Biochemist: This site on endonuclease III, a DNA repair enzyme, mixes exposed aromatic and aliphatic side chains with acidic ones. How does a 75-residue minibinder cover the greasy surface while accommodating the charges?

The target sequence: MLEQHNGEVPEDRAALEALPGVGRKTANVVLNTAFGWPTIAVDTHIFRVCNRTQFAPGKNVEQVEEKLLKVVPAEFKVDCHHWLILHGRYTCIARKPRCGSCIIEDLCEYKEKVDI

The starting binder: QPRPRFRFRAEARRQFRAHPEAGLRVLFAIALLRRGRRFSRRQPRRILRLLGRLFSPETRRRSGLAAFAEAIRRQ

The two are predicted to dock like this:
């Protein structure tokens, strides 16, 4: 099971997921428990914002979280979660995004921007 | 794939809690840098102007924003 790593737990998500019976959730638990890695929970607001803006695009919440963890500095991971949820709730709304007042509009790669 | 190295200190978190619009813009700029995306001419200038307006040079050094600003300046 840990033969490729000399019986040591690898501090790498891809290496952990390569182990038999270890999925993403288990790998995240191991990284958090053994190495103190933070995670960034991805809800529907974060998923929409990350995919519209191309900040951390992914086909599912797990892919989006993986990309968020690669780009967000550790000290801002909690704040990032909160900021992205509020942005999706009040600015980058599912029905009609408020791109005219979007504070990151100039950094956003969304193809269907409105009111700009 | 090498990532830009930015060590942000506790001071940066305090500053971004006071100015969340700066925090979100900085995070998006970091993502663009780490993906190797080319910035438009206006984007680096707007980011640097925001940081200069909100944070003194010493605050930028103490928070780690100075290294980030230098990376943006090279764009």
């Amino acid at each position: 099971m840990l033969e490729q790593h000399n019986g040591e737990v690898p501090e790498d998500r891809a290496a952990l997921e390569a182990l038999p019976g270890v999925g993403r959730k288990t790998a995240n638990v191991v990284l958090n428990t053994a190495f103190g890695w933070p995670t960034i929970a991805v809800d529907t607001h974060i998923f929409r914002v990350c995919n519209r803006t191309q900040f951390a695009p992914g086909k599912n919440v797990e892919q989006v979280e993986e990309k968020l963890l690669k780009v967000v500095p550790a000290e801002f991971k909690v704040d990032c979660h909160h900021w992205l949820i509020l942005h999706g709730r009040y600015t980058c709304i599912a029905r009609k995004p408020r791109c005219g007042s979007c504070i990151i509009e100039d950094l956003c790669e969304y193809k269907e921007k409105v009111d700009i | 794939q090498p990532r830009p190295r930015f060590r942000f200190r506790a001071e940066a978190r305090r500053q971004f809690r006071a100015h969340p619009e700066a925090g979100l813009r900085v995070l998006f700029a970091i993502a663009l840098l780490r993906r190797g995306r080319r910035f438009s001419r206006r984007q680096p200038r707007r980011i640097l102007r925001l940081l200069g307006r909100l944070f003194s040079p010493e605050t930028r050094r103490r928070s780690g924003l100075a290294a980030f600003a230098e990376a943006i300046r090279r764009q």

Structural biologist: It begins with helix 2 lying across the target's Phe55, Phe76, Trp83 and Ile104, while arginines pair with the target's Asp79, Asp106 and Glu109. All structures and binding effects here are model predictions, and experiments might show otherwise.

Biochemist: What does F8E do, in the binder's opening loop?

Structural biologist: Computed binding goes down. Phe8 rests on the target's Phe76 and hydrogen-bonds through its backbone to Glu75, whereas glutamate keeps no steady contact. A carboxylate is probably a poor neighbor for that ring and that acid.

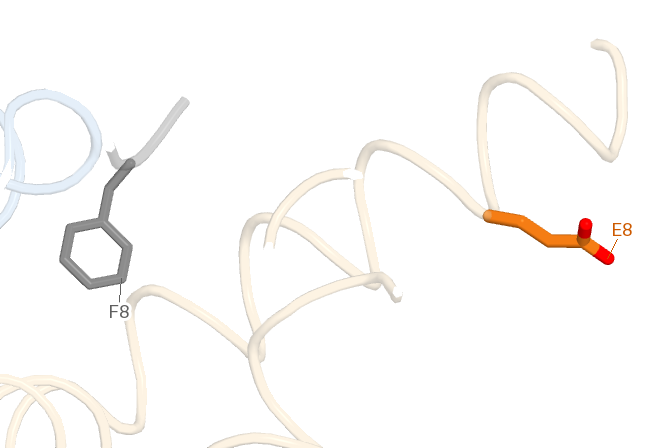
F8E, with the old binder overlaid on the new pose, old side chain gray and new orange; target residues, blue in close-ups, are too distant to appear. Throughout, dashed lines are the polar contacts of just the one model drawn; the text counts only contacts that most of the models share.

Biochemist: And F16E, in helix 1?

Structural biologist: It is inferior by the score. Phe16 lies against the target's Phe76 and Trp83. Glutamate keeps only Trp83 and brings negative charge close to Asp79, suggesting both lost packing and repulsion.

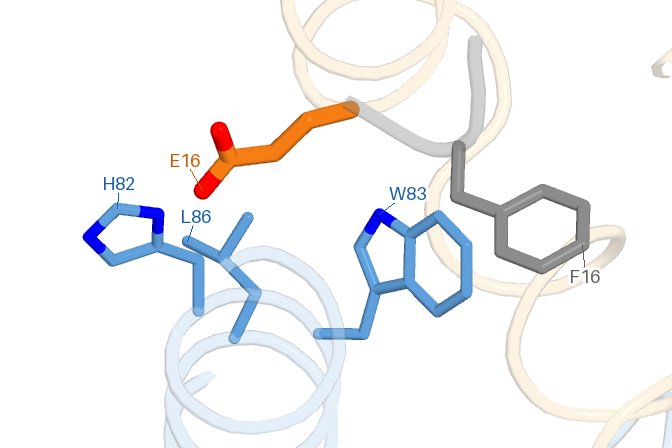
F16E, with the old binder overlaid on the new pose, beside target His82, Trp83 and Leu86.

Biochemist: What about F16Y?

Structural biologist: A predicted loss. Tyrosine still meets the target's Phe76 and Trp83, so the contacts offer no explanation. The added hydroxyl may be awkward to accommodate.

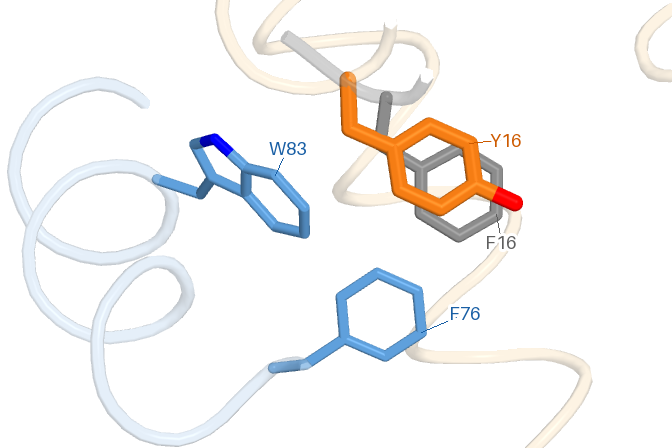
F16Y with target Phe76 and Trp83.

Biochemist: And F16V?

Structural biologist: Computed binding falls. Valine reaches the same two target rings, and the binder's Arg17 and Pro20 gain contacts, but a small branched side chain presumably covers less than phenylalanine does.

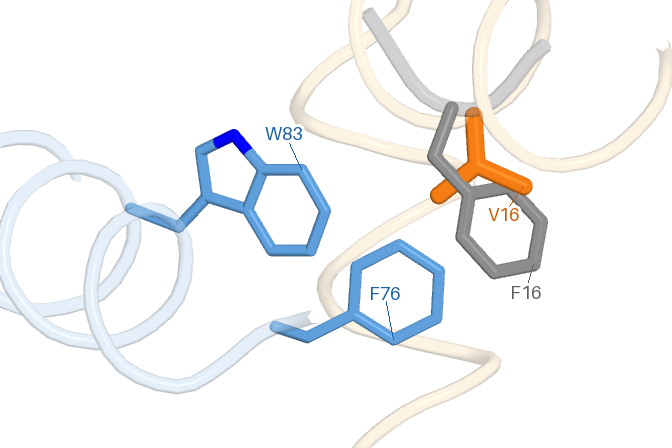
F16V with target Phe76 and Trp83.

Biochemist: How does A12V fare, a turn earlier in the helix?

Structural biologist: It is superior by the score and becomes the parent sequence. Oddly, Ala12 touches the target's Phe76, while valine has no steady partner. The binder's Arg13, Arg17 and Pro20 now pack against Glu75, Asp79 and Trp83 respectively, so the benefit may come from helix 1 settling differently.

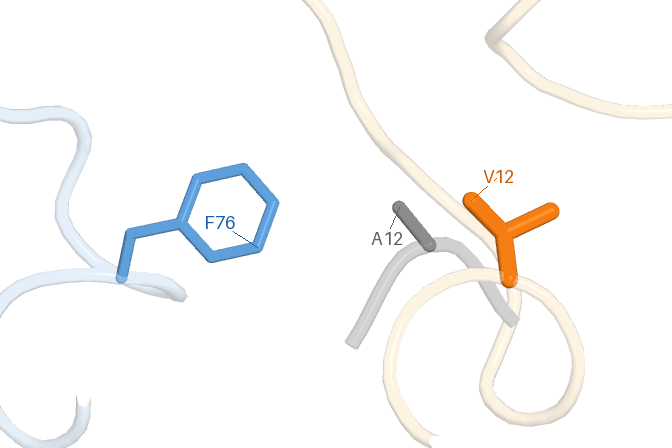
A12V with target Phe76.

Biochemist: On that background, what does R17P do?

Structural biologist: It brings a large predicted loss. Arg17 forms a salt bridge with the target's Asp79, while proline only grazes Asp79 and Trp83. Proline also lacks the amide hydrogen that a helix uses, so lost charge and backbone distortion could both contribute.

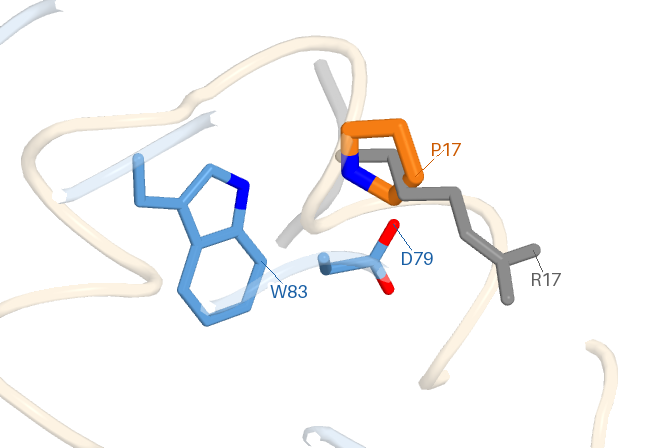
R17P with target Asp79 and Trp83.

Biochemist: What of the charge reversal E21R, in helix 2?

Structural biologist: Computed binding is essentially unchanged, and Glu21 stays. Both side chains lean on the target's Ile103, which suggests that their methylene groups matter more than their charge.

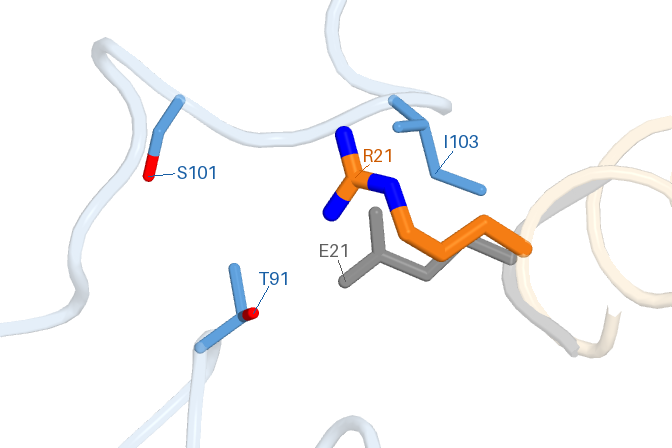
E21R with target Thr91, Ser101 and Ile103.

Biochemist: And A29E, farther along that helix?

Structural biologist: Computed binding goes up, so it joins A12V in the parent sequence. Alanine scarcely reaches the target's Leu107, but the longer glutamate packs against it. Elsewhere, the binder's Phe6 gains Glu75 and Phe76, Arg13 bridges to Asp79, and Phe16 lets go of Phe76, so the benefit need not be local.

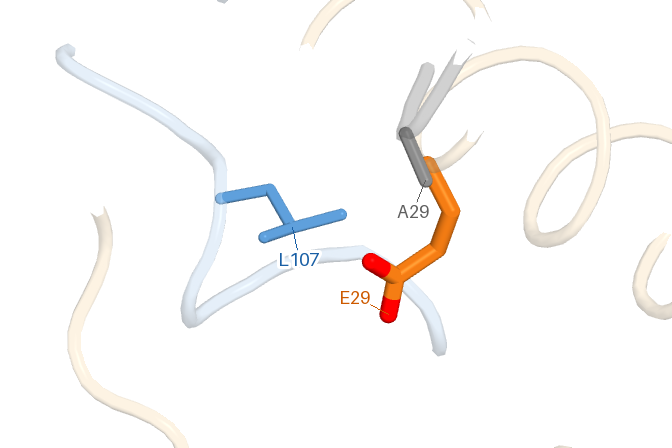
A29E with target Leu107.

Biochemist: What happens with E29Y?

Structural biologist: The score is about level, and Glu29 is retained. Tyrosine only brushes the target's Leu107, while the binder's Gln43 gains a hydrogen bond to Asp106. Neither the negative charge nor close packing at position 29 seems essential.

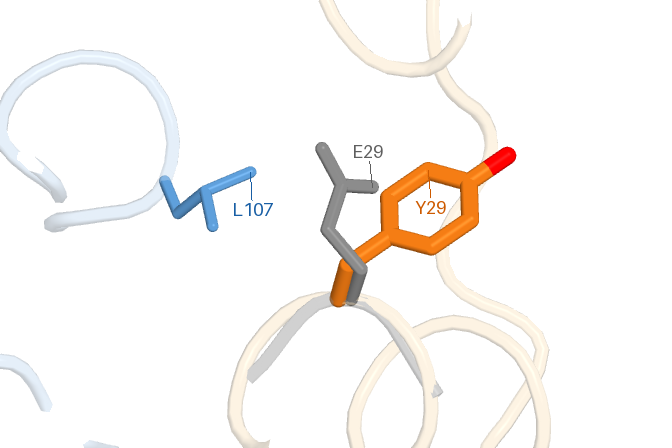
E29Y with target Leu107.

Biochemist: Back in helix 1, what about F16L?

Structural biologist: Computed binding drops sharply. In this parent sequence Phe16 packs only against the target's Trp83. Leucine touches Phe76 too, but the binder's Phe6 loses its contacts and Arg13 its bridge to Asp79. The flat ring may help position these neighbors.

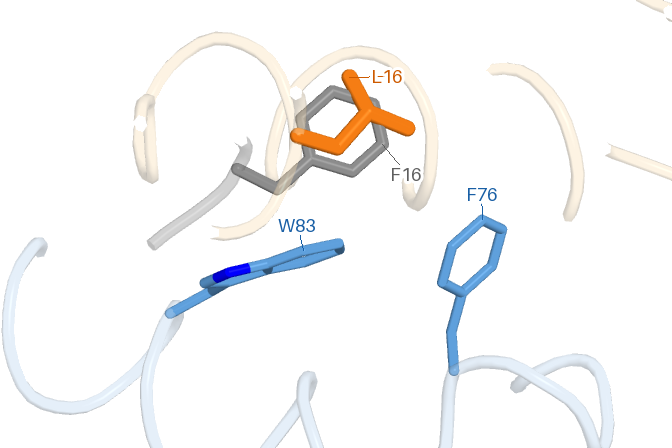
F16L with target Phe76 and Trp83.

Biochemist: And the pair F16L/L24F?

Structural biologist: It is far inferior by the score. Leu16 behaves as before. In helix 2, Leu24 sits among the target's Trp83, Leu84, His87 and Ile104; phenylalanine gives up Trp83 and reaches Val49 and Phe55. F16L alone already carries a large predicted loss, so we learn only that L24F does not rescue it.

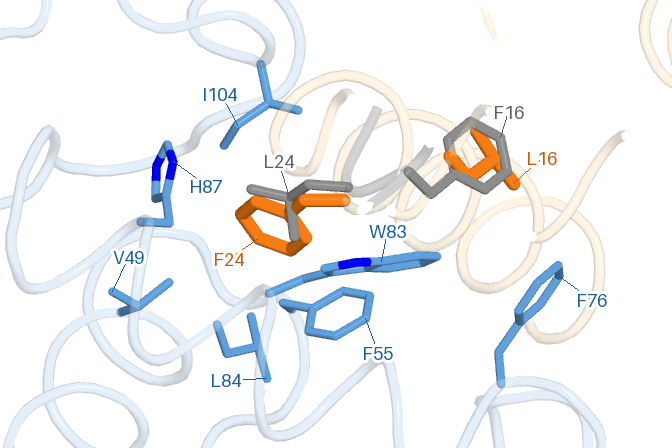
F16L/L24F with target Val49, Phe55, Phe76, Trp83, Leu84, His87 and Ile104.

Biochemist: What does G23K/L27I do in helix 2?

Structural biologist: The predicted loss is large, and the binder can no longer be placed reliably. In the parent sequence, Gly23 skims the target's Phe76 and Trp83, and Leu27 nestles among those rings, Phe55 and Val72. Lysine might crowd the rings, or isoleucine's branch might fit badly; the pair cannot tell us which.

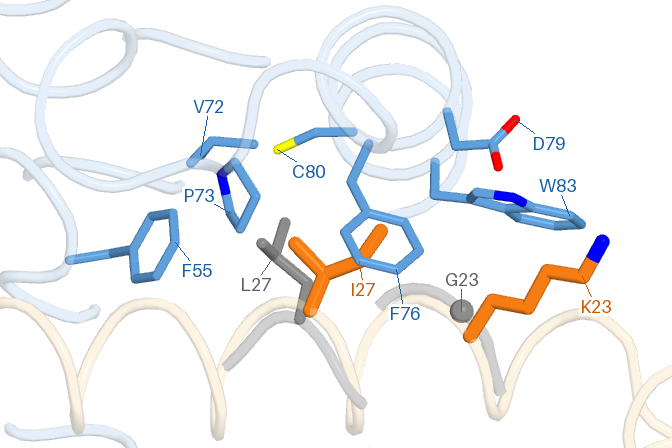
G23K/L27I with target Phe55, Val72, Phe76, Asp79 and Trp83.

Biochemist: And L27A by itself?

Structural biologist: Computed binding declines. Alanine makes only glancing contact with the target's Phe55, Pro73, Phe76 and Trp83, probably leaving empty much of the hydrophobic space that leucine fills.

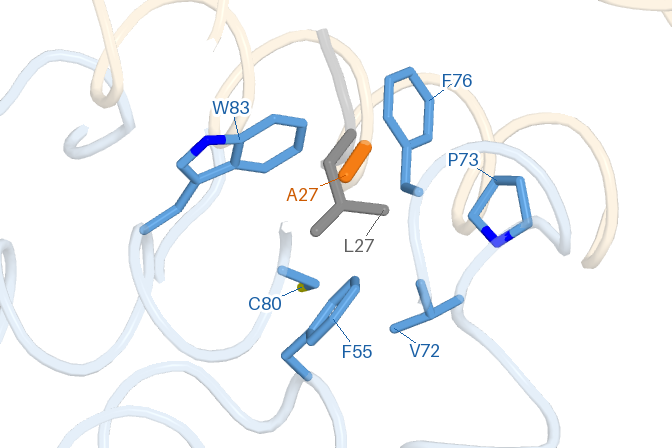
L27A with target Phe55, Val72, Pro73, Phe76 and Trp83.

Biochemist: What about A31E, one turn on?

Structural biologist: There is no appreciable predicted change, so Ala31 remains. Glutamate keeps alanine's contact with the target's Phe55 and adds Val71, while the binder's Arg34 loses Pro73. There appears to be room for a longer, charged side chain.

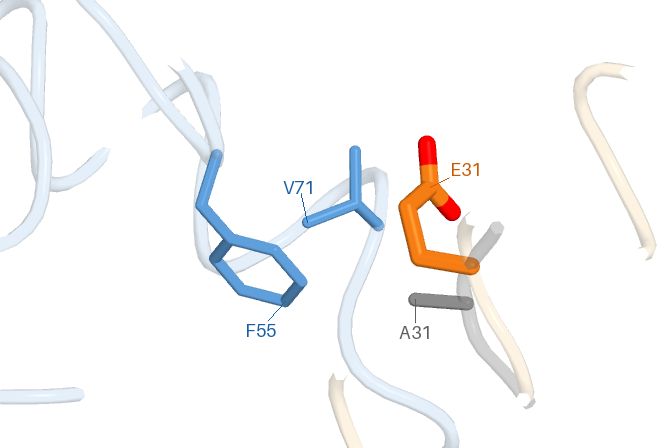
A31E with target Phe55 and Val71.

Biochemist: How does F16Y behave with Val12 and Glu29 in place?

Structural biologist: Here computed binding goes down steeply. Tyrosine keeps the target's Trp83 and adds His82 and Leu86, but the binder's Phe6 and Phe8 both leave Phe76. The new contacts may come at the cost of displacing the opening loop.

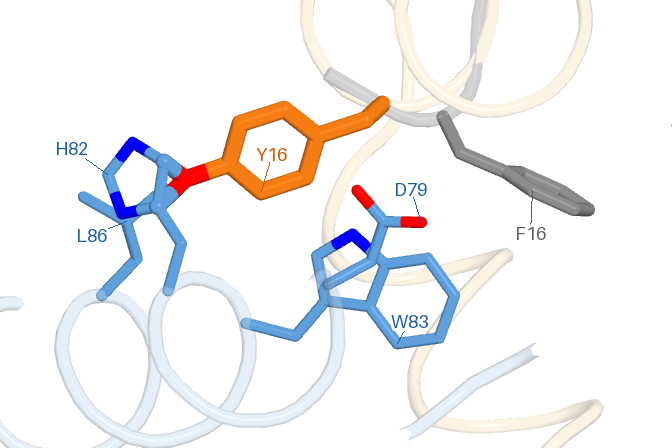
F16Y with target Asp79, His82, Trp83 and Leu86.

Biochemist: And G23L/L27G?

Structural biologist: It is much inferior by the score, with no trustworthy binding arrangement. Leucine adds bulk where Gly23 passes the target's Phe76 and Trp83, while glycine removes Leu27's packing and tends to loosen a helix. Either could be responsible.

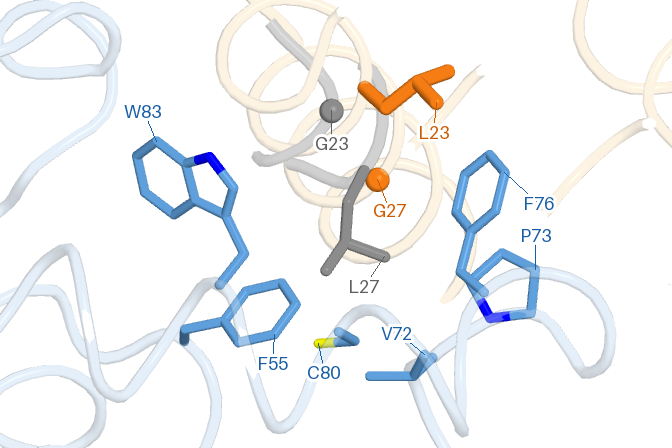
G23L/L27G with target Phe55, Val72, Phe76 and Trp83.

Biochemist: What comes of F8Y/E21V?

Structural biologist: A predicted loss. Tyr8 keeps packing on the target's Glu75 and Phe76, adds Trp83 and hydrogen-bonds to Asp79, but loses the backbone bond to Glu75. Val21 touches Ile103, as glutamate does. These contacts leave the result unexplained, and neither substitution is tested alone.

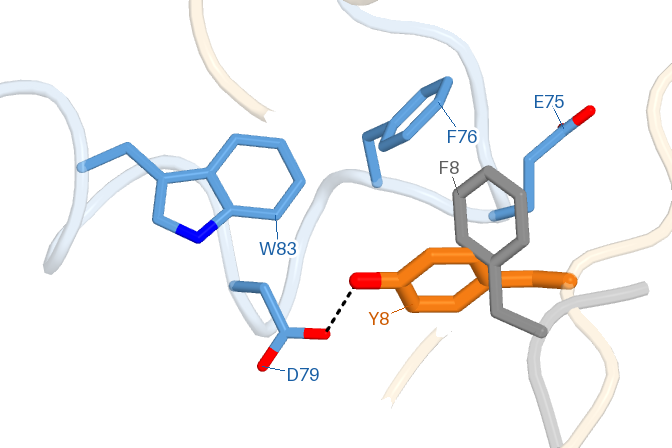
F8Y with target Glu75, Phe76, Asp79 and Trp83.

Biochemist: And L27M/P44K?

Structural biologist: A predicted gain, and both substitutions enter the parent sequence. Met27 keeps leucine's four target partners and adds Cys80, perhaps because its unbranched chain bends to fit. Position 44 has no steady target contact with either residue, but replacing proline may regularize helix 3, where Gln43 and Arg46 now hydrogen-bond to the target's backbone at Asp106 and Ile103. The credit cannot be divided.

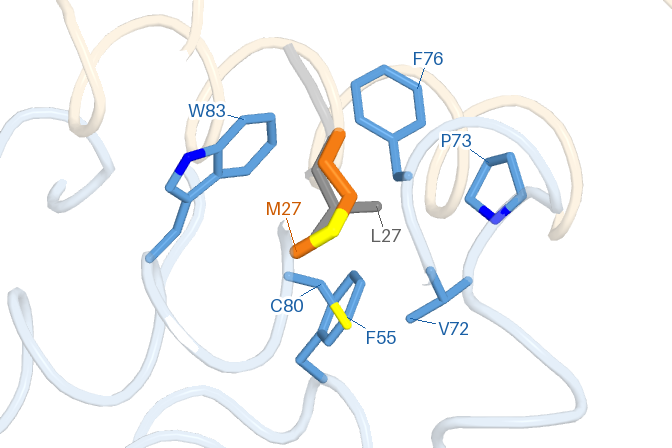
L27M with target Phe55, Val72, Phe76, Cys80 and Trp83.

Biochemist: What does R13I/R25K do?

Structural biologist: Computed binding holds about steady, and the arginines stay. Ile13 trades salt bridges with the target's Glu75 and Asp79 for packing on Phe76, which may compensate. Lys25 reproduces arginine's contacts, including the bridge to Asp106 and the hydrogen bond to Ile103's backbone.

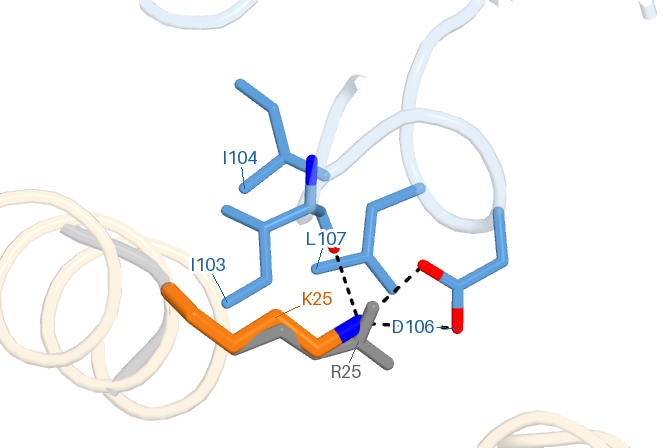
R25K with target Ile103, Ile104, Asp106 and Leu107.

Biochemist: Which design is best overall?

Structural biologist: The one carrying A12V/L27M/A29E/P44K. It is far superior to the start by the score, and its interface is predicted with confidence.

Its sequence: QPRPRFRFRAEVRRQFRAHPEAGLRVMFEIALLRRGRRFSRRQKRRILRLLGRLFSPETRRRSGLAAFAEAIRRQ

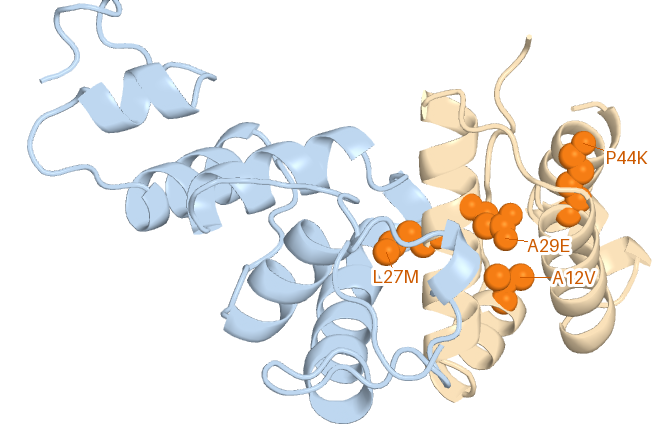
The final complex, target pale blue and binder pale orange, with side chains that differ from the start as orange spheres.

Biochemist: So what does this target want from a binder?

Structural biologist: The predictions favor a hydrophobic center with cationic edges. On the binder, Leu24, Met27 and Phe28 cover the patch that includes the target's Phe55, Phe76, Trp83 and Ile104, and position 27 calls for a substantial nonpolar side chain. Phe8 belongs against the target's Phe76. Phe16, beside Trp83, is preferred to every replacement tried, even tyrosine.

At the edges, the modelled binder pairs Arg17 with the target's Asp79, arginine or lysine at 25 with Asp106, and Arg46 with that same acid. Binder positions 13, 21, 29 and 31 appear more tolerant. Val12 is favored despite having no steady contact, and Lys44 in company with Met27.

The predictions argue against glutamate at binder positions 8 and 16, proline at 17 and alanine at 27. Enlarging Gly23 is also suspect, though it is only tested alongside changes at 27.